# Stepwise mutation of a minibinder against a pentacotripeptide-repeat region

The target is the pentacotripeptide-repeat region of a PRORP domain-containing protein from Pentapetalae.

Target sequence: MLMHNLEPTPVTYNLLINGLCVYGDLEDAGRLLVSLDDGNINLTKFAYPTLIKAHCAKGDVYRAVGLFLEMVEKGFEVSIRDYSAVINILCKRCRITEAKYFFCMMLSDGISPDQELCEVMLNVFDQGGDFDSAAELLSEMIKFGFHPD

Starting binder sequence: METEFEEAKRQLYRVLREGFEANGFSGTPEAFRRITNEVLEYAEKLLREYPDNPEVQDWAKRILKHFTYLQ

Modelled complex:
Amino acid sequence: MLMHNLEPTPVTYNLLINGLCVYGDLEDAGRLLVSLDDGNINLTKFAYPTLIKAHCAKGDVYRAVGLFLEMVEKGFEVSIRDYSAVINILCKRCRITEAKYFFCMMLSDGISPDQELCEVMLNVFDQGGDFDSAAELLSEMIKFGFHPD
Amino acid sequence: METEFEEAKRQLYRVLREGFEANGFSGTPEAFRRITNEVLEYAEKLLREYPDNPEVQDWAKRILKHFTYLQ
């Protein structure tokens, strides 16, 4: 096999970030993200969701939320997967008010939740005694064609 | 080539990030009420400062709708 001096592609950097996250080198993955942030928006666009998911899997709420907000502040598009990852870890760590914040952000951005996330948030509102929010969410689920369990 | 809407959105999320960082994600009702009030005040400011920008107007109204329930 011949060695070549090839310029790294977005696919190459995403594979590196994924590999570092899978094998638990999140500090190295974060340093790679910082090094990419100086000029290659296409590379950083894909790295943020991967790092957010990795920090959520490790239960690092502060880092996951910080990366999420940084991604949005930089103008990157955010998906329901990104919101769901952050909301779910916040709920799992009993950070209920923060989970409500991100849910409100998602709705304000026009991103519709899926049925699983709606059920999570119904439980959050119901257990918190926020029956007005629960009733509104139930109404929105019907509009989405979802069936509350 | 950032639009007025893109800048308004970026500034709101900066306010949110700084608010969460300053409170250390403490989860106290007072911390979240303060952040909520800042978000609502910013949305009202957007309505006043961009009366002729429909994207900003629509987005600010959605923020007011959804964040009022967090008070």
């Amino acid at each position: 096999m011949l060695m070549h001096n090839l310029e790294p592609t977005p696919v190459t950097y995403n594979l590196l970030i994924n590999g570092l996250c899978v094998y638990g080198d999140l500090e190295d993955a974060g340093r790679l993200l910082v090094s990419l942030d100086d000029g290659n928006i296409n590379l950083t666009k894909f790295a943020y969701p991967t790092l957010i998911k990795a920090h959520c899997a490790k239960g690092d709420v502060y880092r996951a939320v910080g990366l999420f907000l940084e991604m949005v502040e930089k103008g990157f598009e955010v998906s329901i997967r990104d919101y769901s990852a952050v909301i779910n870890i916040l709920c799992k760590r009993c950070r209920i008010t923060e989970a409500k914040y991100f849910f409100c952000m998602m709705l304000s951005d026009g991103i519709s939740p899926d049925q699983e996330l709606c059920e999570v948030m119904l439980n959050v509102f119901d257990q918190g005694g926020d029956f007005d929010s629960a009733a509104e969410l139930l109404s929105e689920m019907i509009k989405f064609g979802f069936h509350p369990d | 080539m950032e639009t007025e809407f893109e800048e308004a959105k970026r500034q709101l999320y900066r306010v949110l990030r700084e608010g969460f960082e300053a409170n250390g994600f403490s989860g106290t009702p007072e911390a979240f009420r303060r952040i909520t009030n800042e978000v609502l005040e910013y949305a009202e400011k957007l309505l006043r400062e961009y009366p002729d920008n429909p994207e900003v107007q629509d987005w600010a109204k959605r923020i007011l709708k959804h964040f009022t329930y967090l008070q």

All structures and outcomes here are computed rather than measured, so real binding may differ.

## 1. T36I and R62Q

Mutating the binder with T36I in helix 2 and R62Q in helix 3 weakens the modelled interaction. Neither version is placed reliably on the target, so contacts cannot explain why. The starting design remains the parent, meaning the best design so far, on which each trial builds.

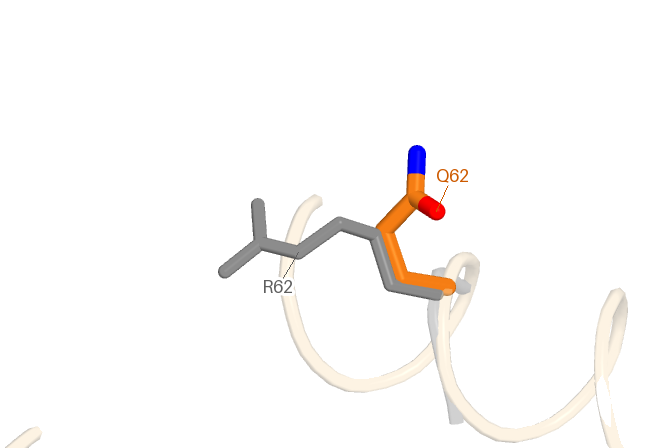
R62Q, with the old binder overlaid on the new pose, has no target residue near enough to draw; close-ups show old side chains gray, new ones orange and target residues blue. Each close-up shows one of several predicted models, with close polar atoms joined by dashes; a bond that most other predictions lack is treated as absent in the text.

## 2. R14E and F25W

With R14E in helix 1 and F25W in a loop, the design is expected to be a weaker binder. One mutation reverses a charge and the other enlarges an aromatic ring, but the binding geometry is too uncertain to interpret. Both are dropped.

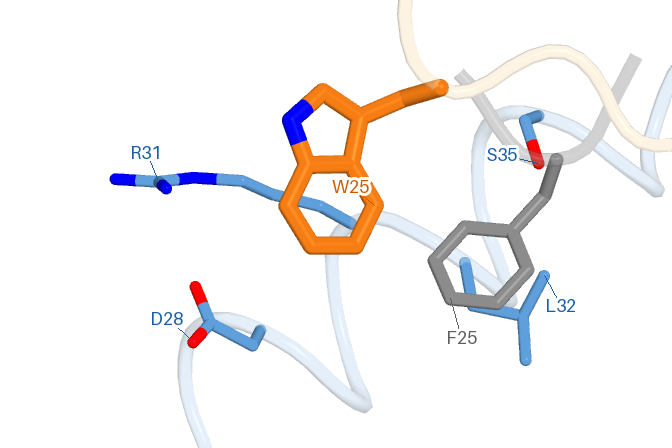
F25W with target Asp28, Arg31, Leu32 and Ser35, the old binder overlaid on the new pose.

## 3. Y13R

Y13R replaces a helix 1 ring with a flexible, positive side chain, and the modelled interface deteriorates. Again, no dependable pose offers an explanation, and the parent stays.

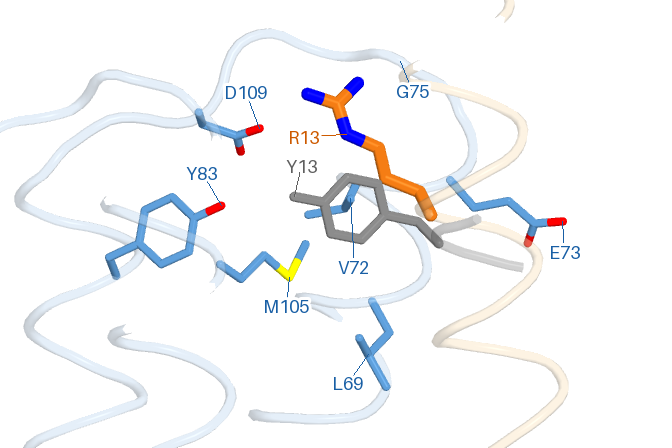
Y13R among target residues including Val72, Glu73, Met105 and Asp109.

## 4. R10T

R10T, in helix 1, leaves the modelled interaction about the same. The short threonine only grazes target Glu73, probably too lightly to matter, and is not kept.

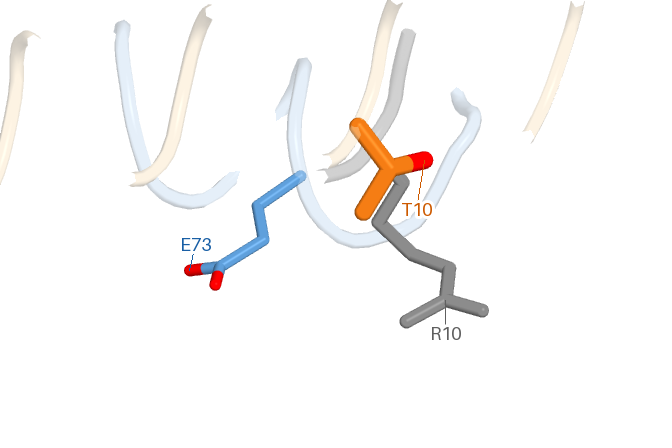
R10T beside target Glu73.

## 5. I63V

After I63V in helix 3, the modelled interface is essentially unchanged. Valine, one carbon smaller than isoleucine, makes only marginal contact with target Ser108. The parent stands.

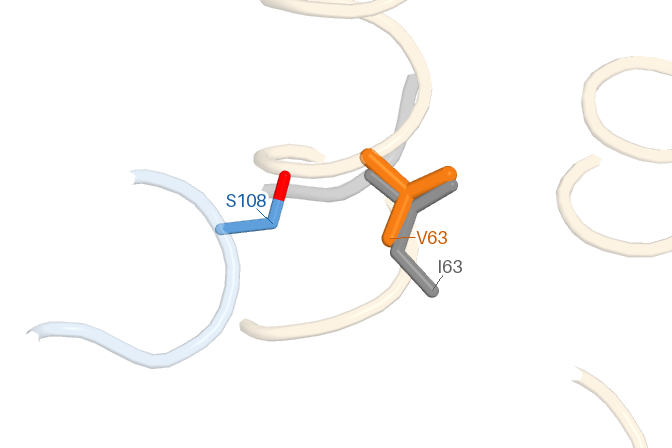
I63V beside target Ser108.

## 6. I63Y

With I63Y at the same position, the modelled interaction gets much stronger. Whereas the parent has no reliable placement, binder Tyr63 rests against target Ser108 and Asp109 and hydrogen-bonds to the aspartate. Tyrosine plausibly supplies both reach and a hydrogen-bond donor, which isoleucine and valine lack. This variant becomes the parent.

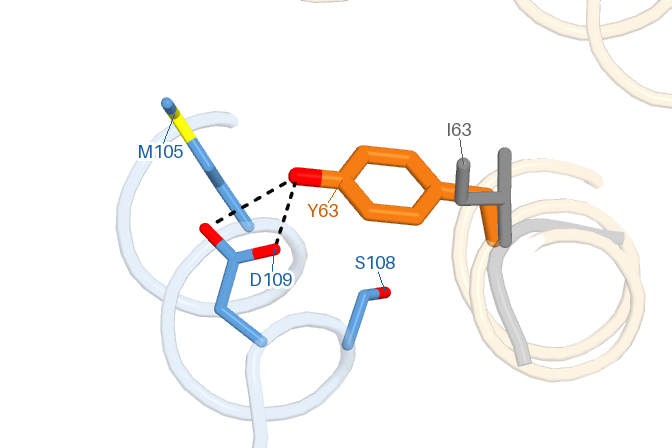
I63Y with target Met105, Ser108 and Asp109.

## 7. R14Y

The helix 1 mutation R14Y is expected to give a far weaker binder. The parent's Arg14 forms a salt bridge with target Glu73, while the variant can no longer be placed with confidence. Neutral tyrosine cannot replace that charge pairing, which may explain the loss. Arginine stays.

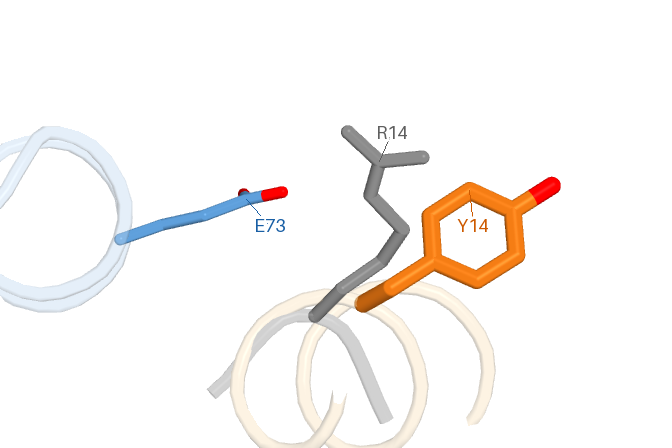
R14Y near target Glu73, the variant overlaid on the earlier pose.

## 8. F32M and I35M

When F32M and I35M enter helix 2 together, the modelled interface improves. Binder Met32 lies against target Thr97, Glu98 and Tyr101, as phenylalanine does, and binder Met35 preserves the contact with Tyr101. Hydrogen bonds from binder positions 32 and 36 to that tyrosine disappear, but binder Leu16, Arg17 and Phe20 gain contacts with target Tyr101, Glu73 and Val65, respectively.

Flexible methionines may let helix 1 settle more closely, although their contributions cannot be separated. Both are carried forward.

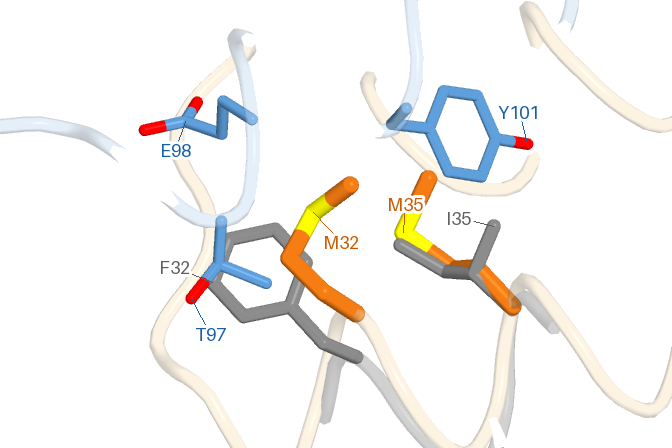
F32M and I35M with target Thr97, Glu98 and Tyr101.

## 9. Y63H

Y63H makes the modelled interaction weaker. Histidine still touches target Ser108 but loses tyrosine's packing and hydrogen bond with target Asp109, and a backbone hydrogen bond between binder Arg62 and Ser108 also goes. Since histidine can donate hydrogen bonds too, its shorter reach is the likelier problem. The parent keeps Tyr63.

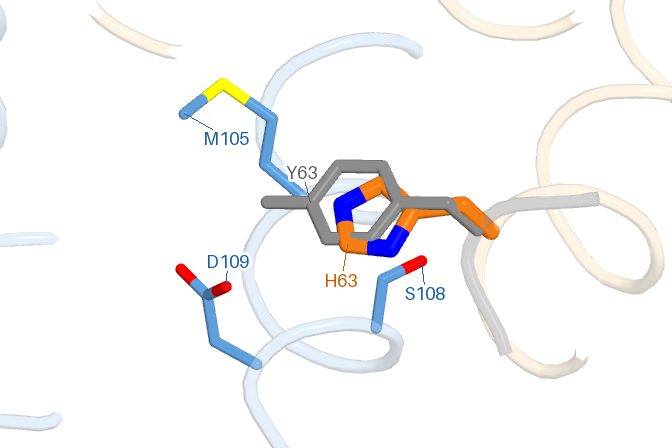
Y63H with target Met105, Ser108 and Asp109.

## 10. W59F and H66Q

Pairing W59F with H66Q in helix 3 makes little difference to the modelled interface. Phenylalanine loses tryptophan's hydrogen bond to target Asp109, and binder Arg17 loses its packing against target Glu73. Glutamine, like histidine, meets target Cys104, Leu107 and Ser108. The tryptophan bond appears dispensable in this pairing, but neither mutation is adopted.

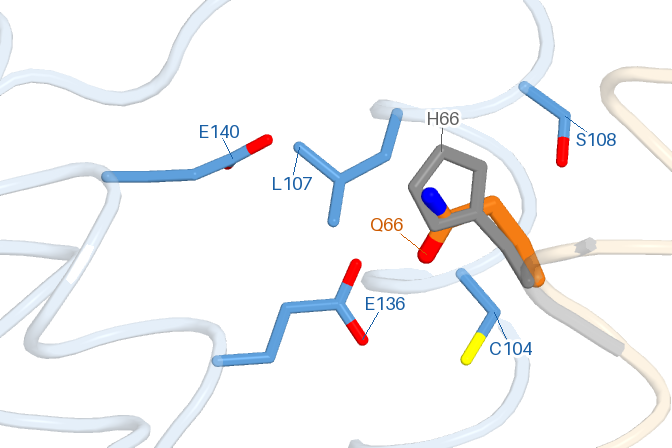
H66Q with target Cys104, Leu107, Ser108, Glu136 and Glu140.

## 11. L16Q and Y69K

A design carrying L16Q in helix 1 and Y69K in helix 3 is expected to be a stronger binder. Binder Gln16 retains leucine's contacts with target Tyr101 and Met105 and adds a hydrogen bond to the tyrosine. Binder Lys69 adds a salt bridge to the existing contact with target Glu136. Elsewhere, binder Ser26 gains a backbone hydrogen bond with target Arg95, and binder Val39 reaches Tyr101.

Both mutations add a polar interaction while preserving packing, so either could be responsible. Together they define the new parent.

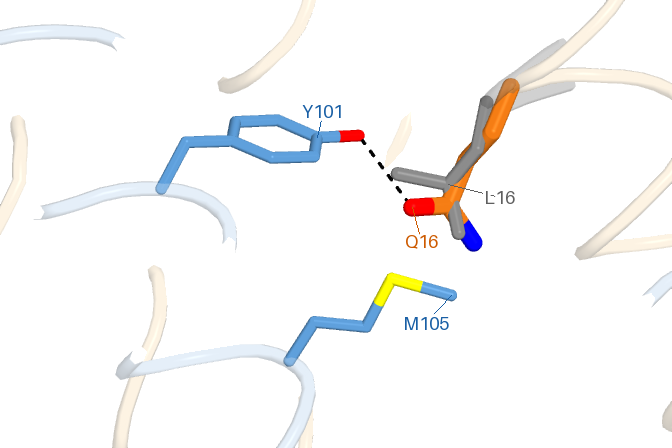
L16Q with target Tyr101 and Met105.

## 12. Q16M

With Q16M, the modelled interaction holds steady. Methionine covers target Tyr101 and Met105 without glutamine's hydrogen bond, suggesting that the bond adds little. This points indirectly to binder Lys69 as the source of the previous gain, though Y69K is untested alone. The parent retains Gln16.

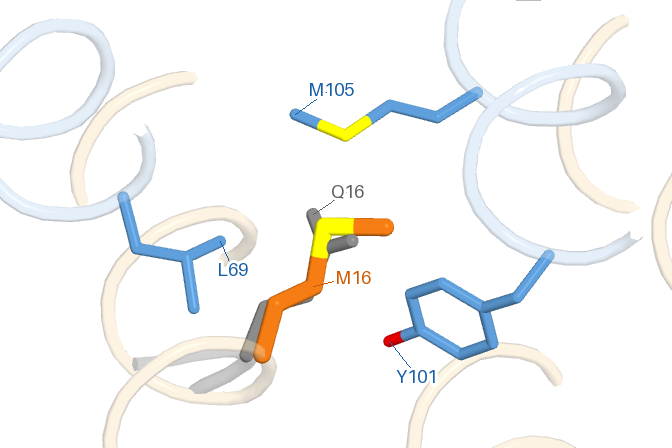
Q16M with target Leu69, Tyr101 and Met105.

## 13. R17I and F67M

Under R17I in helix 1 and F67M in helix 3, the modelled interface deteriorates sharply. The parent's Arg17 lies across target Leu69 and salt-bridges to target Glu73, while its Phe67 nestles against target Tyr101, Cys104 and Met105. The variant has no trustworthy pose. Losing the charge, the ring or both could account for this, and the pair is discarded.

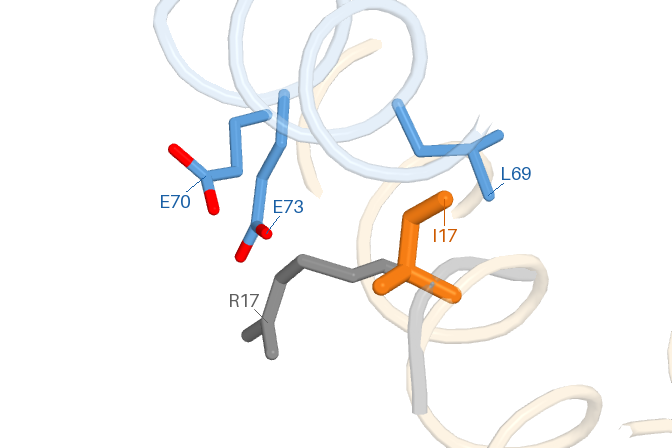
R17I near target Leu69, Glu70 and Glu73, the variant overlaid on the earlier pose.

## 14. R17A and K69Q

R17A combined with K69Q makes the modelled interaction much weaker. Alanine scarcely reaches target Leu69 and Glu73, and glutamine offers target Glu136 only a hydrogen bond, so both positions lose their salt bridges. Removal of binder Arg17 is shared with trial 13, making it a suspect, though neither trial isolates it. The parent is unchanged.

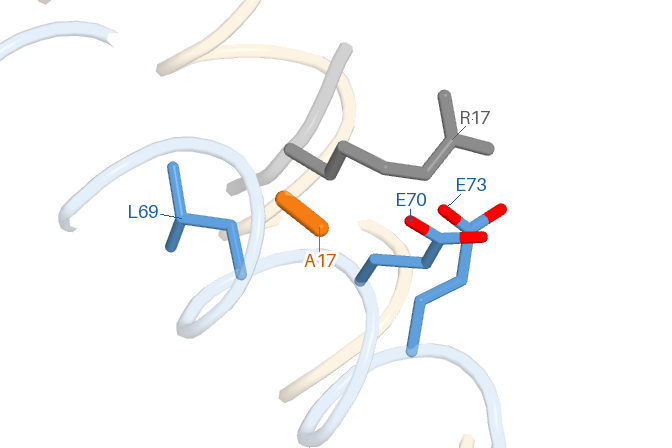
R17A with target Leu69, Glu70 and Glu73.

## 15. M35I and H66Y

With M35I and H66Y, predicted binding is on a par with the parent's. Isoleucine still meets target Tyr101, and tyrosine keeps histidine's contacts with target Cys104, Leu107 and Ser108. Binder Gln16 picks up target Leu69 as binder Val39 leaves Tyr101. Both mutated positions seem tolerant, but the variant is set aside.

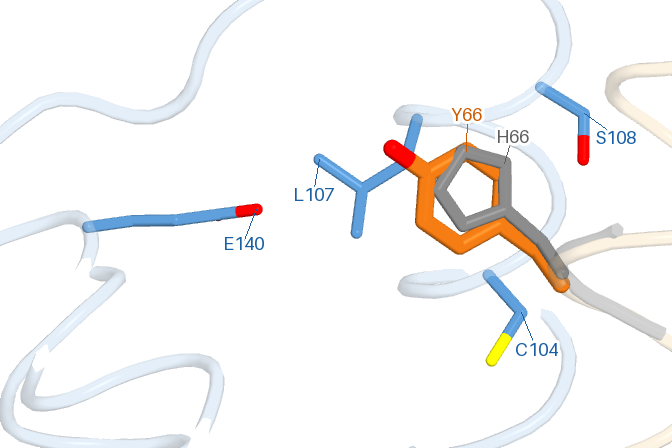
H66Y with target Cys104, Leu107, Ser108 and Glu140.

## 16. Y13R and S26D

Y13R returns alongside the loop mutation S26D, and the modelled interface fares about the same. Arginine preserves packing with target Val72, Glu73 and Met105, trading tyrosine's packing and hydrogen bond at target Asp109 for a salt bridge. Binder position 26 loses its backbone bond with target Arg95, while binder Arg14 and Met35 lose packing with target Glu73 and Tyr101, respectively.

Gains and losses may cancel, and neither mutation is kept. The contrast with trial 3 suggests that a mutation's effect depends on the surrounding sequence.

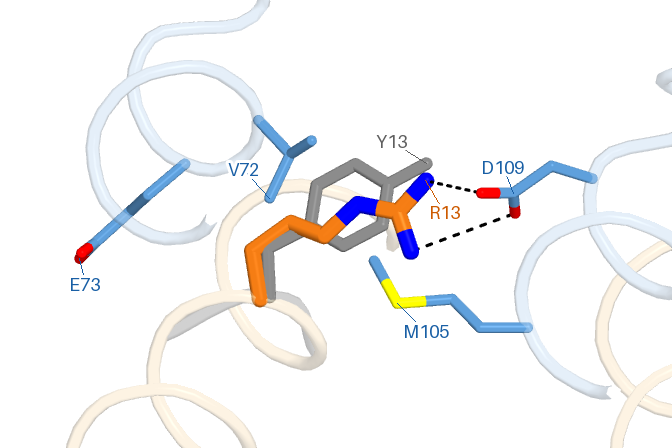
Y13R with target Val72, Glu73, Met105 and Asp109.

## 17. F20H and N37S

F20H in helix 1 with N37S in helix 2 is expected to yield a much weaker binder. The parent's Phe20 sits against target Leu69, Tyr101 and Phe102, whereas histidine finds no lasting partner. The binder shifts, and its loop loses contacts with target Val65, Gly66 and Arg95.

Binder position 37 makes no persistent target contact in either version. A polar ring poorly suited to a hydrophobic patch is therefore the likelier cause, although N37S could affect its own helix. Both are rejected.

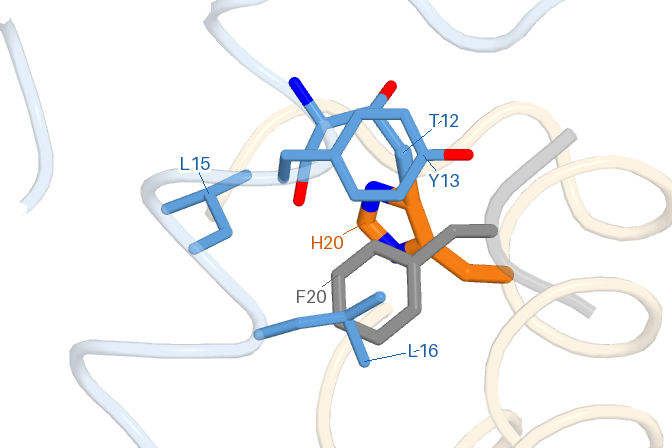
F20H with target Thr12, Tyr13, Leu15 and Leu16, the old binder overlaid on the new pose.

## 18. R14E and R62A

With R14E and R62A, the modelled interaction gets far weaker. Glutamate puts a negative charge where binder Arg14 pairs with target Glu73, probably causing repulsion. Alanine removes the side chain through which binder Arg62 touches target Ser108 and hydrogen-bonds to its backbone. The variant cannot be placed reliably, the two effects are not separated, and the parent stays.

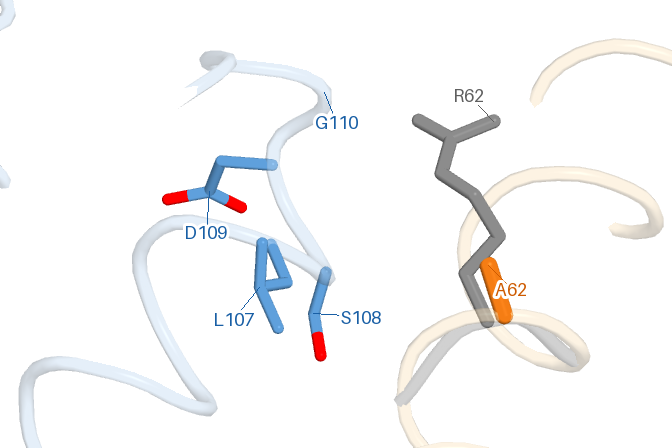
R62A near target Leu107, Ser108, Asp109 and Gly110, the variant overlaid on the earlier pose.

## What this target wants from a binder

The best design is that of trial 11, carrying L16Q, F32M, I35M, I63Y and Y69K. It is expected to be a far stronger binder than the start, and its interface is predicted with confidence.

Final sequence: METEFEEAKRQLYRVQREGFEANGFSGTPEAMRRMTNEVLEYAEKLLREYPDNPEVQDWAKRYLKHFTKLQ

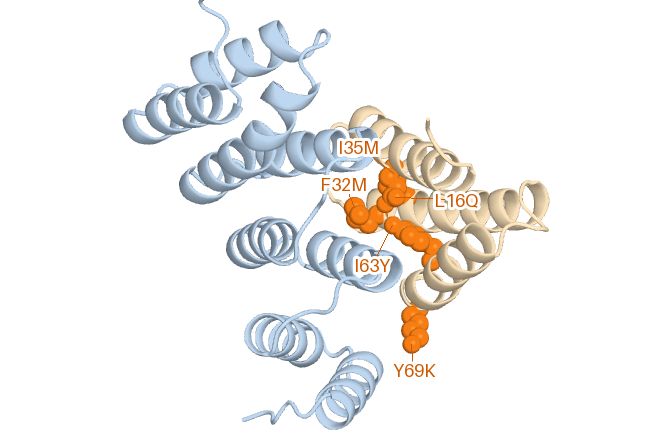
The final complex, with the target pale blue, the binder pale orange and side chains that differ from the start as orange spheres.

The predictions favor a largely hydrophobic centre around target Tyr101, covered by binder Phe20, Met32, Met35, Val39, Phe67 and Leu70, with binder Phe25 extending the surface to target Tyr62, Val65 and Gly66. The clearest single preference is tyrosine at binder position 63, which can hydrogen-bond to target Asp109. Long, positive side chains are favored opposite target glutamates: binder Arg14 and probably Arg17 for Glu73, and probably binder Lys69 for Glu136.

Binder position 16 accepts glutamine or methionine, and paired mutations suggest latitude at 35, 59 and 66. The predictions argue against shorter side chains at 63 and against removing the charge at 14. Less directly, they also discourage losing the arginine at 17 or placing a polar ring at 20.